# Antibody substitutions against the kinase BtrW

The surface covered by this antibody Fv lay on BtrW, a serine/threonine-protein kinase from Alphaproteobacteria. It combined helices bearing several glutamates, a hydrophobic helical stretch containing phenylalanine and leucine, and a long neighbouring loop.

Target sequence: MADSIRLDCIATESDVRDLLIDLRARLLAATLSVEDCGTIEIALAEALNNIVEHAFPSDAPGRIALRLHLSPARLRCELRDQGTALPGLAPPDSSLPELTGPPETLPEGGFGWSLIRTLTERLHYERHDGENRLTLEFNLRPS

Starting Fv: VH: QVQLVQSGAEVKKPGASVKVSCKAFGYTFTNYYIHWVRQAPGQGLEWVGWINSTSGLANYAQKFQGRVTMTRDTSISTAYMELSRLRSDDTAVYYCARLDRKRSSLDIWGQGTMVTVSS VL: DIQMTQSPSSVSASVGDRVTIACRASESIENNLNWYQQRPGKAPQLLIYAASNLHSGVPSRFSGSGSGTDFTLTINSLQPEDFATYYCQQLDPGKSTFGGGTKLEIK

Computed backbone of the complex, before any changes:
């Protein structure tokens, strides 16, 4: 079995949903536990939704690439897009900023990022050559 | 305009199950989480769990693990909470509420569904 | 689990009064605290999110403050419609906890 799984989609709600269905099937086929699959799916769903909501204009969505690197004890996920960089070049911390003003001025929000942080062993963001890269690492339960 | 409409009151016997529905109007159902919160008569609010409307994945309070199942049907913008092996202390009003992910708050609440469990 | 303690459990006040309600978390929750109002026989309604931000349509006589473990809801110049029960909530993705509530009664 290949150690690398590759999925991609257009940054729309419907394409993200389809990607998540394929992801679930791939994780189960790789013999991950139902509990680990659930953790990974929730975290990736939040990360993908953040890209859909803020990285591209709604009338010109770009591509999202997802790459998974599976080992016996760990899953490393990389999300890549060429959209707008995260404010401050980092995922927001658990504190919520003041969220007054027009919706288009609101920063990416606390619940989703807090959930990602809670569910991942490591979360790392970098911006390089016009590309966002978000790395999510999960510890896997022994089978 | 934006609202959550829940199914009607239920009367159940101990040991039975109940399934409460929560239908969303006026917004894109799959962009939000649905939380379930209950309130026993004369008591405070108690969190039951949430479901992610996009993935269908759910997270439950430990007290309800093994007795609660949350599902949704995106084609009709509806979330469900099923509670099994009912006991008299499950008598409560059950609310669904929409999570605003950006503000991390429950900004729209359903009207509540009274579930009465009595012998 | 994070425990949320509200005080007082009830308060009597007159129209025009200023009322302060406290909420304490058993450990730091930074600013991840919401306030809800529940009128008798009605569903709760969001008042304040992230400790201090008013939800859309909430009158400016409501305000919230605090961070870490100690939080306060203040109502300036009480109106007849403000007599209700108020709940704080910490909302953690793994678990959410409500305070026990504070019933605000007309004197």
């Amino acid at each position: 079995m290949a150690d690398s799984i590759r999925l991609d989609c257009i940054a729309t709600e419907s394409d993200v949903r389809d990607l998540l269905i394929d992801l679930r099937a791939r994780l189960l086929a790789a013999t991950l536990s139902v509990e680990d699959c659930g953790t990974i799916e929730i975290a990736l769903a939040e990360a993908l939704n953040n890209i859909v909501e803020h990285a591209f204009p709604s009338d010109a969505p770009g591509r999202i690439a997802l790459r998974l690197h599976l080992s016996p004890a760990r899953l490393r996920c990389e999300l890549r897009d060429q959209g707008t960089a995260l404010p401050g070049l980092a995922p927001p911390d658990s504190s919520l900023p003041e969220l007054t003003g027009p919706p288009e001025t609101l920063p990416e929000g606390g619940f989703g990022w807090s959930l990602i942080r809670t569910l991942t062993e490591r979360l790392h963001y970098e911006r390089h050559d016009g590309e966002n890269r978000l790395t999510l690492e999960f510890n896997l339960r022994p089978s | 305009q934006v609202q959550l409409v829940q199914s009607g009151a239920e009367v159940k016997k101990p040991g039975a199950s109940v399934k409460v529905s929560c239908k969303a109007f006026g917004y894109t159902f799959t962009n939000y989480y649905i939380h379930w919160v209950r309130q026993a008569p004369g008591q405070g609010l108690e969190w039951v769990g949430w479901i992610n409307s996009t993935s269908g994945l759910a997270n439950y309070a430990q007290k309800f693990q093994g007795r609660v199942t949350m599902t949704r049907d995106t084609s009709i913008s509806t979330a469900y909470m099923e509670l099994s092996r009912l006991r008299s202390d499950d008598t409560a009003v059950y609310y669904c509420a929409r999570l605003d992910r950006k503000r991390s708050s429950l900004d729209i609440w359903g009207q509540g569904t009274m579930v009465t469990v009595s012998s | 689990d994070i425990q949320m303690t509200q005080s007082p459990s009830s308060v009597s006040a007159s129209v025009g009064d200023r009322v302060t309600i406290a909420c304490r978390a058993s450990e730091s929750i930074e600013n991840n605290l919401n306030w809800y109002q529940q009128r008798p026989g009605k569903a709760p309604q969001l008042l304040i999110y992230a400790a201090s931000n008013l939800h859309s349509g909430v009158p400016s006589r409501f305000s919230g403050s605090g961070s870490g473990t100690d939080f306060t809801l203040t109502i300036n110049s009480l109106q007849p419609e403000d007599f209700a029960t108020y709940y704080c909530q910490q909302l953690d993705p793994g678990k959410s906890t409500f305070g026990g509530g504070t019933k605000l009664e007309i004197k």

All structures and effects described here came from computation, and none was measured in an experiment. HC and LC mark the binder's heavy and light chains, each numbered sequentially and not by an antibody scheme. Every candidate was made from the running best, initially the starting Fv, and compared with it.

## The heavy-chain loops

The first candidate placed asparagine in place of HC Leu99, in CDR-H3. It was one to drop, predicted to bind the target worse. The leucine had rested against target Phe111, whereas the variant could not be positioned reliably, leaving its contacts unknown. Asparagine is close to leucine in size but polar, so it was probably a poorer partner for the aromatic ring.

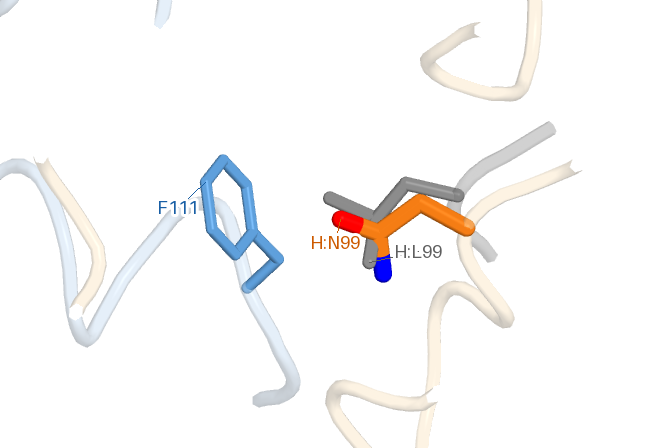
Asparagine in place of HC Leu99 beside target Phe111, with the old side chain in gray, the new one in orange and the target in blue. Dashes in these pictures mark polar contacts in a single prediction; the text follows the consensus of the predictions, so the two can differ.

The variant with arginine in place of HC Asn31, in CDR-H1, behaved as an improved binder in the predictions. The asparagine had formed a hydrogen bond with target Glu13, while the arginine held no lasting contact. Elsewhere, LC Pro93 exchanged its packing against target Phe111 for target Thr118. These contacts did not explain the gain, although a positive charge near an acidic surface may have helped at a distance. HC Arg31 was carried forward.

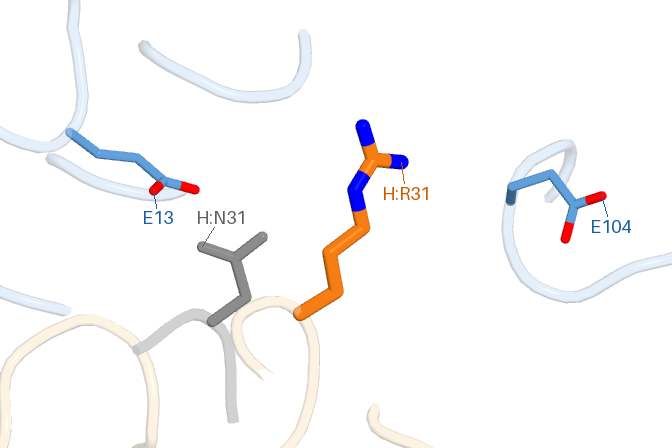
Arginine in place of HC Asn31, with target Glu13 and Glu104.

The next candidate combined lysine in place of HC Arg101 with glycine in place of HC Arg103, both in CDR-H3. Its complex with the target was predicted to hold far less tightly than that of the running best. HC Arg101 had made salt bridges to target Glu53 and Glu108 and a backbone-to-backbone hydrogen bond with target Phe111, while HC Arg103 had lain against target Leu99. No dependable arrangement emerged for the variant. Lysine keeps the charge but lacks arginine's broad hydrogen-bonding group, and glycine has no side chain, so either substitution could have contributed. Neither was kept.

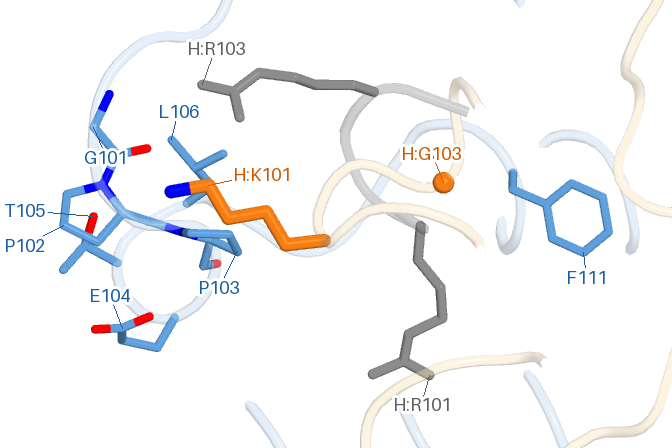
Lysine in place of HC Arg101 and glycine in place of HC Arg103, overlaid on the earlier pose, with target Gly101 through Leu106 and Phe111.

With serine in place of HC Arg101 and asparagine in place of LC Gly94, in CDR-L3, the modelled bond with the target was far weaker than in the running best. The glycine had only grazed target Leu115, and the variant's own contacts were uncertain. A short, neutral serine cannot reproduce the arginine's salt bridges, which offered a plausible explanation, but its effect could not be separated from that of the LC substitution. Both were discarded.

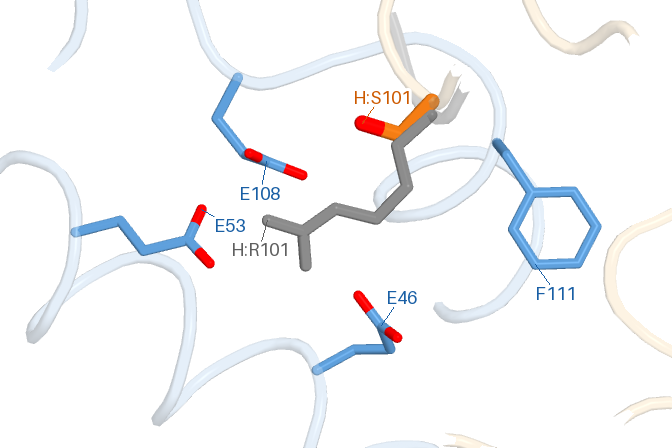
Serine in place of HC Arg101, overlaid on the earlier pose, with target Glu46, Glu53, Glu108 and Phe111.

Glycine in place of HC Arg103 was then tried alone. This variant was dropped, as it was expected to bind far worse. The arginine had packed against target Leu99 in the long loop, and without it the Fv again found no convincing placement. The substitution was therefore damaging by itself, perhaps because it removed bulk and positive charge while making CDR-H3 more flexible. It could have accounted for the earlier result with lysine at HC position 101, leaving that lysine's effect unresolved.

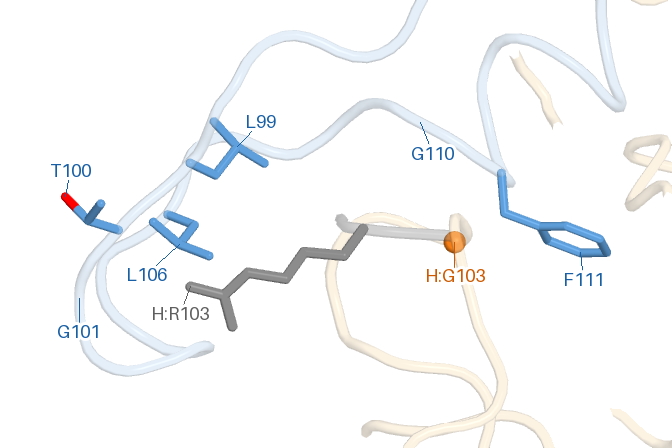
Glycine in place of HC Arg103, overlaid on the earlier pose, with target residues including Leu99, Leu106 and Phe111.

## The surface around target Glu13

The candidate with phenylalanine in place of HC Thr54, in CDR-H2, was computed to behave as a better binder. Threonine had touched target Glu13 and Asn49. The ring kept both contacts and also reached target Val16, while LC Pro93 lost its contact with target Thr118. The likely benefit was burial of a nonpolar helical patch beyond threonine's reach. HC Phe54 joined HC Arg31 in the running best.

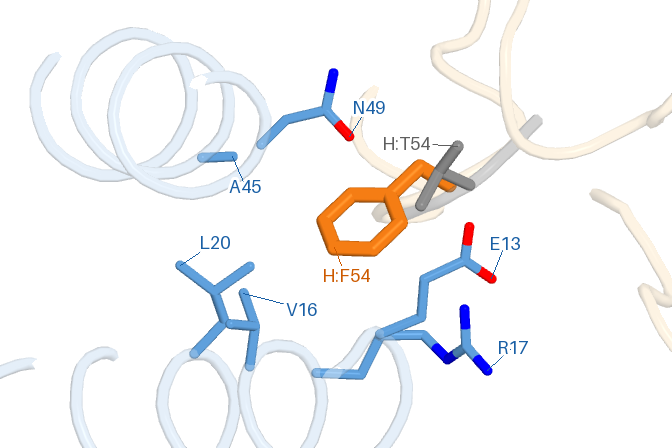
Phenylalanine in place of HC Thr54, with target residues including Glu13, Val16 and Asn49.

Tyrosine in place of HC Thr30, in CDR-H1, gave a complex predicted to bind less tightly than the running best. The threonine had hydrogen-bonded to target Glu13, whereas the tyrosine merely leaned against it. Both side chains carry a hydroxyl, but tyrosine holds it much farther from the backbone, presumably in the wrong place for this carboxylate. The threonine stayed.

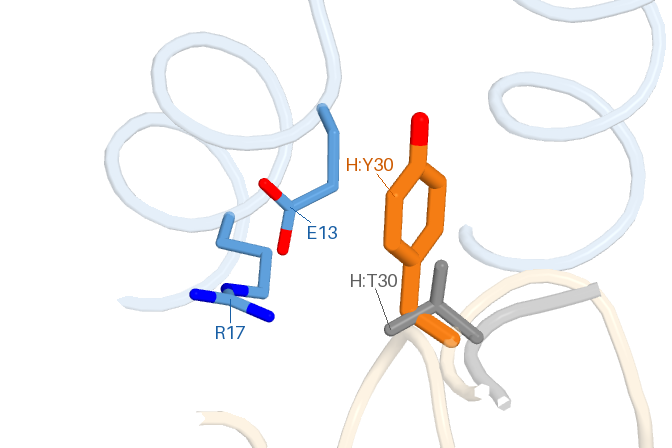
Tyrosine in place of HC Thr30, with target Glu13 and Arg17.

## The light-chain loops

In the variant with serine in place of LC Pro93, in CDR-L3, the computed bond with the target was weaker than in the running best. Proline had sat against target Ser114 and Leu115, and serine traded that packing for a hydrogen bond to target Thr118. A new hydrogen bond must compete with water, and here it apparently did not repay the loss of proline's nonpolar ring and backbone restraint. The proline was retained.

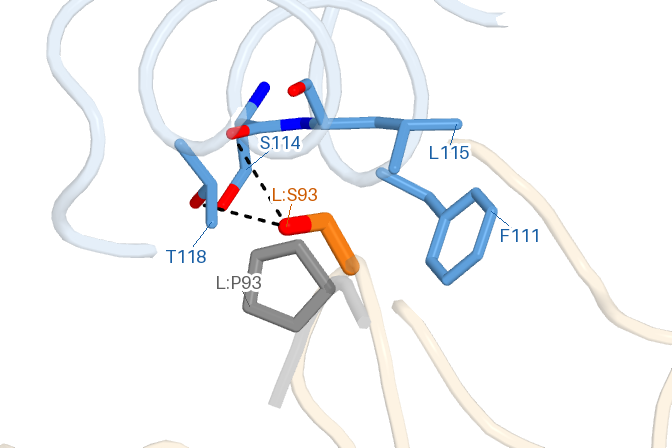
Serine in place of LC Pro93, with target Phe111, Ser114, Leu115 and Thr118.

Another candidate carried lysine in place of LC Glu30, in CDR-L1, and leucine in place of LC Gly94. It was a keeper, predicted to bind the target better. The glutamate had brushed target Ser94 and Ser95, and the lysine only skimmed the latter. The glycine had no persistent contact in the running best, whereas the leucine settled against target Leu115, Thr118 and Leu119. Covering this largely hydrophobic helical face was a plausible source of the gain, but the charge reversal might also have suited the acidic target. Neither was tested alone, and both were carried forward.

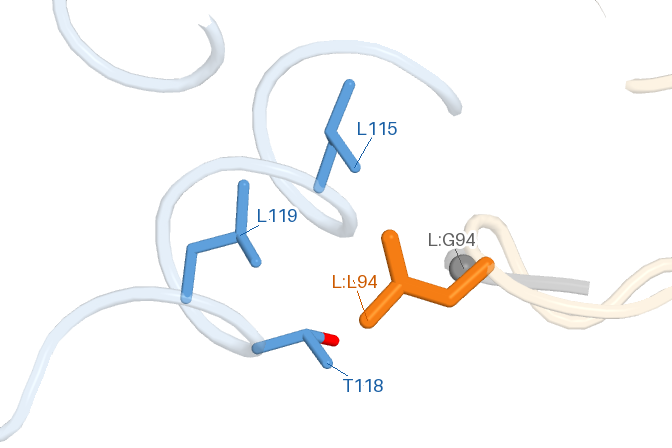
Leucine in place of LC Gly94, with target Leu115, Thr118 and Leu119.

The variant with methionine in place of LC Pro93 behaved as a severely compromised binder in the modelling. In the running best, proline fitted against target Phe111, Ser114 and Leu115. Methionine made only glancing contact with those residues and target Thr118, and HC Arg103 lost its packing against target Leu99. Together with the serine result, this suggested that the position depended on proline's compact, rigid shape, which hydrophobicity alone could not replace. The methionine was rejected.

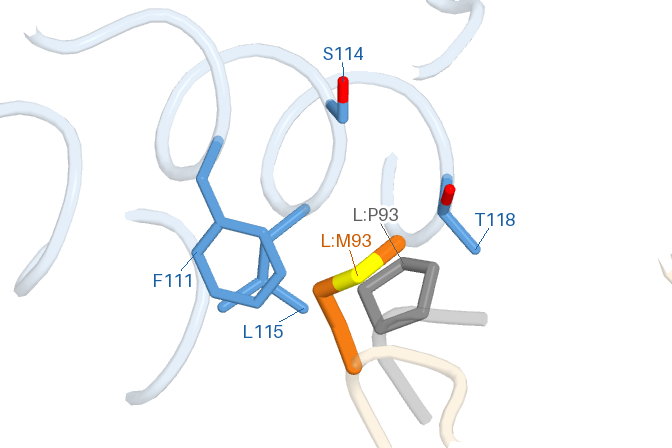
Methionine in place of LC Pro93, with target Phe111, Ser114, Leu115 and Thr118.

With isoleucine in place of LC Asn53, in CDR-L2, the complex was expected to bind about as tightly as the running best. Asparagine's hydrogen bond to the backbone of target Leu99 gave way to a faint touch, and HC Arg103 also lost contact with that residue. Neither interaction therefore seemed decisive, which implied that HC Arg103 offered more than this particular contact. The running best kept its asparagine.

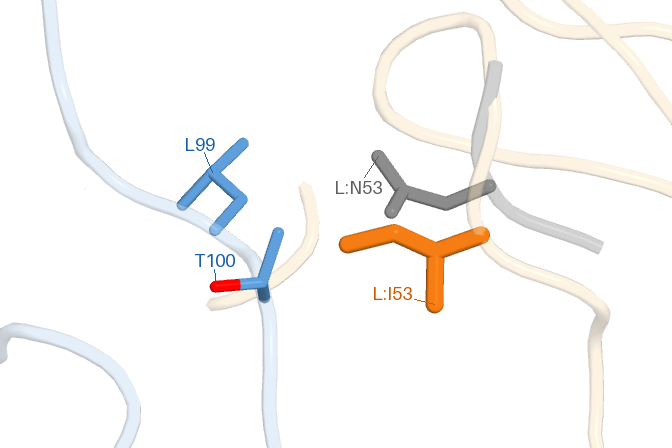
Isoleucine in place of LC Asn53, with target Leu99 and Thr100.

## The heavy chain against the target helices

In the variant with isoleucine in place of HC Leu99, the predicted bond with the target was about as strong as in the running best. Both isomers packed against target Phe111. HC His35 gained contact with that residue, HC Arg101 reached target Asn49, and HC Arg103 formed a backbone-to-backbone hydrogen bond with target Phe111 while leaving target Leu99. These rearrangements brought no clear net benefit, so leucine stayed. Set beside the asparagine result, this suggested that nonpolar character mattered more here than exact branching.

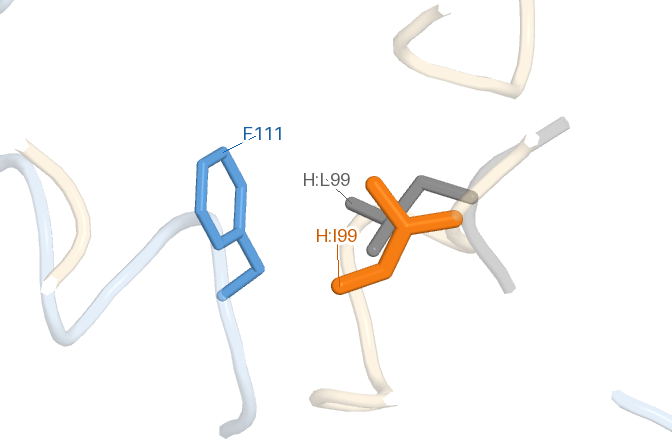
Isoleucine in place of HC Leu99, with target Phe111.

The candidate with phenylalanine in place of HC Leu57, in CDR-H2, was one to discard, computed to bind the target worse. Leucine had rested on target Glu41 and Ile42, and the ring added target Leu20 and Ala45 to those contacts. The wider footprint did not explain the loss, though a bulky, flat ring may have fitted less comfortably.

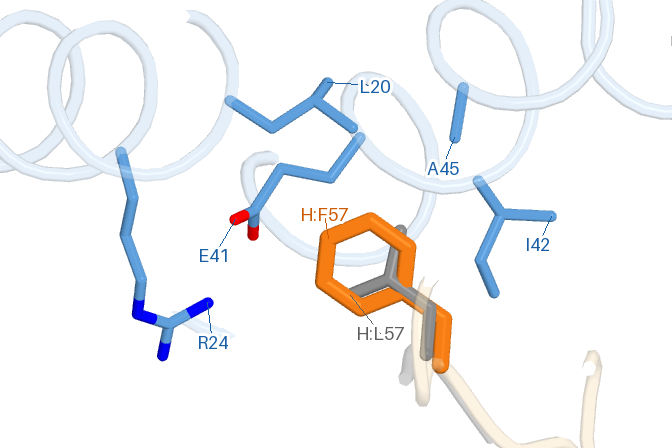
Phenylalanine in place of HC Leu57, with target Leu20, Arg24, Glu41, Ile42 and Ala45.

The variant with arginine in place of HC Phe54 was predicted to behave as a poorer binder. Arginine still packed against target Glu13 and Asn49, and it added salt bridges to target Glu13 and Glu53 and a hydrogen bond to target Asn49. However, the contact with target Val16 disappeared, as did a backbone hydrogen bond to target Arg17. HC Arg103 and LC Asn32 also came away from target Leu99 and Leu96, respectively. Of the residues tried here, only phenylalanine reached target Val16, so nonpolar burial was probably worth more than extra charge pairing. It was retained.

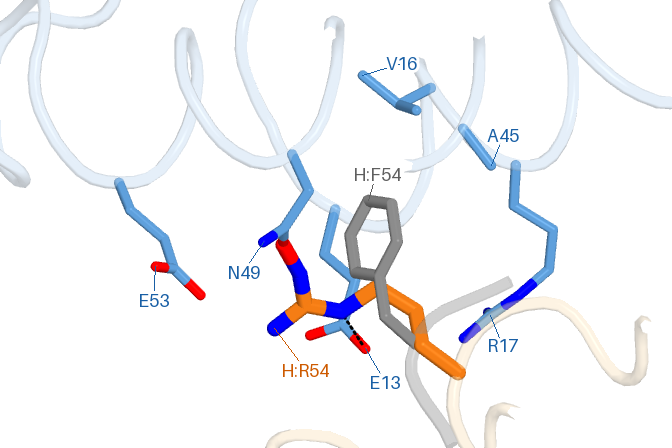
Arginine in place of HC Phe54, with target Glu13, Val16, Arg17, Ala45, Asn49 and Glu53.

## The interface as a whole

The best design overall carried arginine in place of HC Asn31, phenylalanine in place of HC Thr54, lysine in place of LC Glu30 and leucine in place of LC Gly94. It was predicted to bind far better than the starting Fv, and its interface was modelled with confidence.

Final Fv: VH: QVQLVQSGAEVKKPGASVKVSCKAFGYTFTRYYIHWVRQAPGQGLEWVGWINSFSGLANYAQKFQGRVTMTRDTSISTAYMELSRLRSDDTAVYYCARLDRKRSSLDIWGQGTMVTVSS VL: DIQMTQSPSSVSASVGDRVTIACRASESIKNNLNWYQQRPGKAPQLLIYAASNLHSGVPSRFSGSGSGTDFTLTINSLQPEDFATYYCQQLDPLKSTFGGGTKLEIK

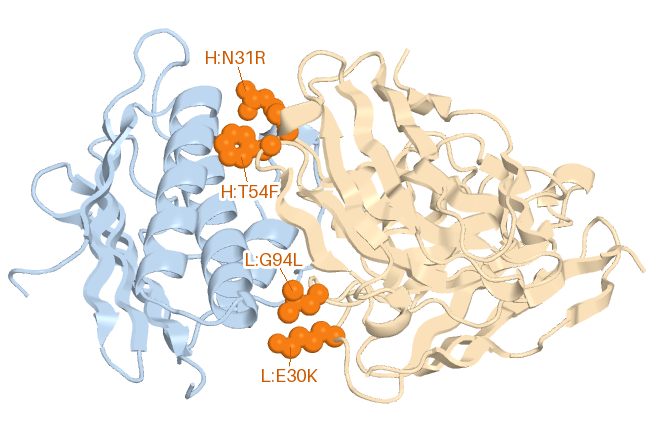
The whole final complex, with the target in pale blue, the binder in pale orange and the substituted side chains as orange spheres.

The predictions favored a nonpolar cover over the target helix running from Phe111 to Leu119. HC Tyr33, HC Trp50 and LC Leu91 contributed to it but were never varied. Within that cover, the preferred residues were leucine or isoleucine at HC position 99, proline at LC position 93 and leucine at LC position 94, the last tested only alongside LC Lys30. Near target Glu13 and Val16, the predictions preferred an aromatic ring at HC position 54 and a short hydrogen-bonding side chain at HC position 30.

They also favored positive charge facing this acidic target. In the final model HC Arg101 paired with target Glu46 and Glu53, and HC Lys102 with target Glu108, while arginine was the better residue tried at HC positions 31 and 103. They weighed against removing the CDR-H3 arginines, making HC position 99 polar, replacing LC Pro93, putting aromatic rings at HC positions 30 and 57, and giving up well-fitted nonpolar packing for an extra hydrogen bond or salt bridge.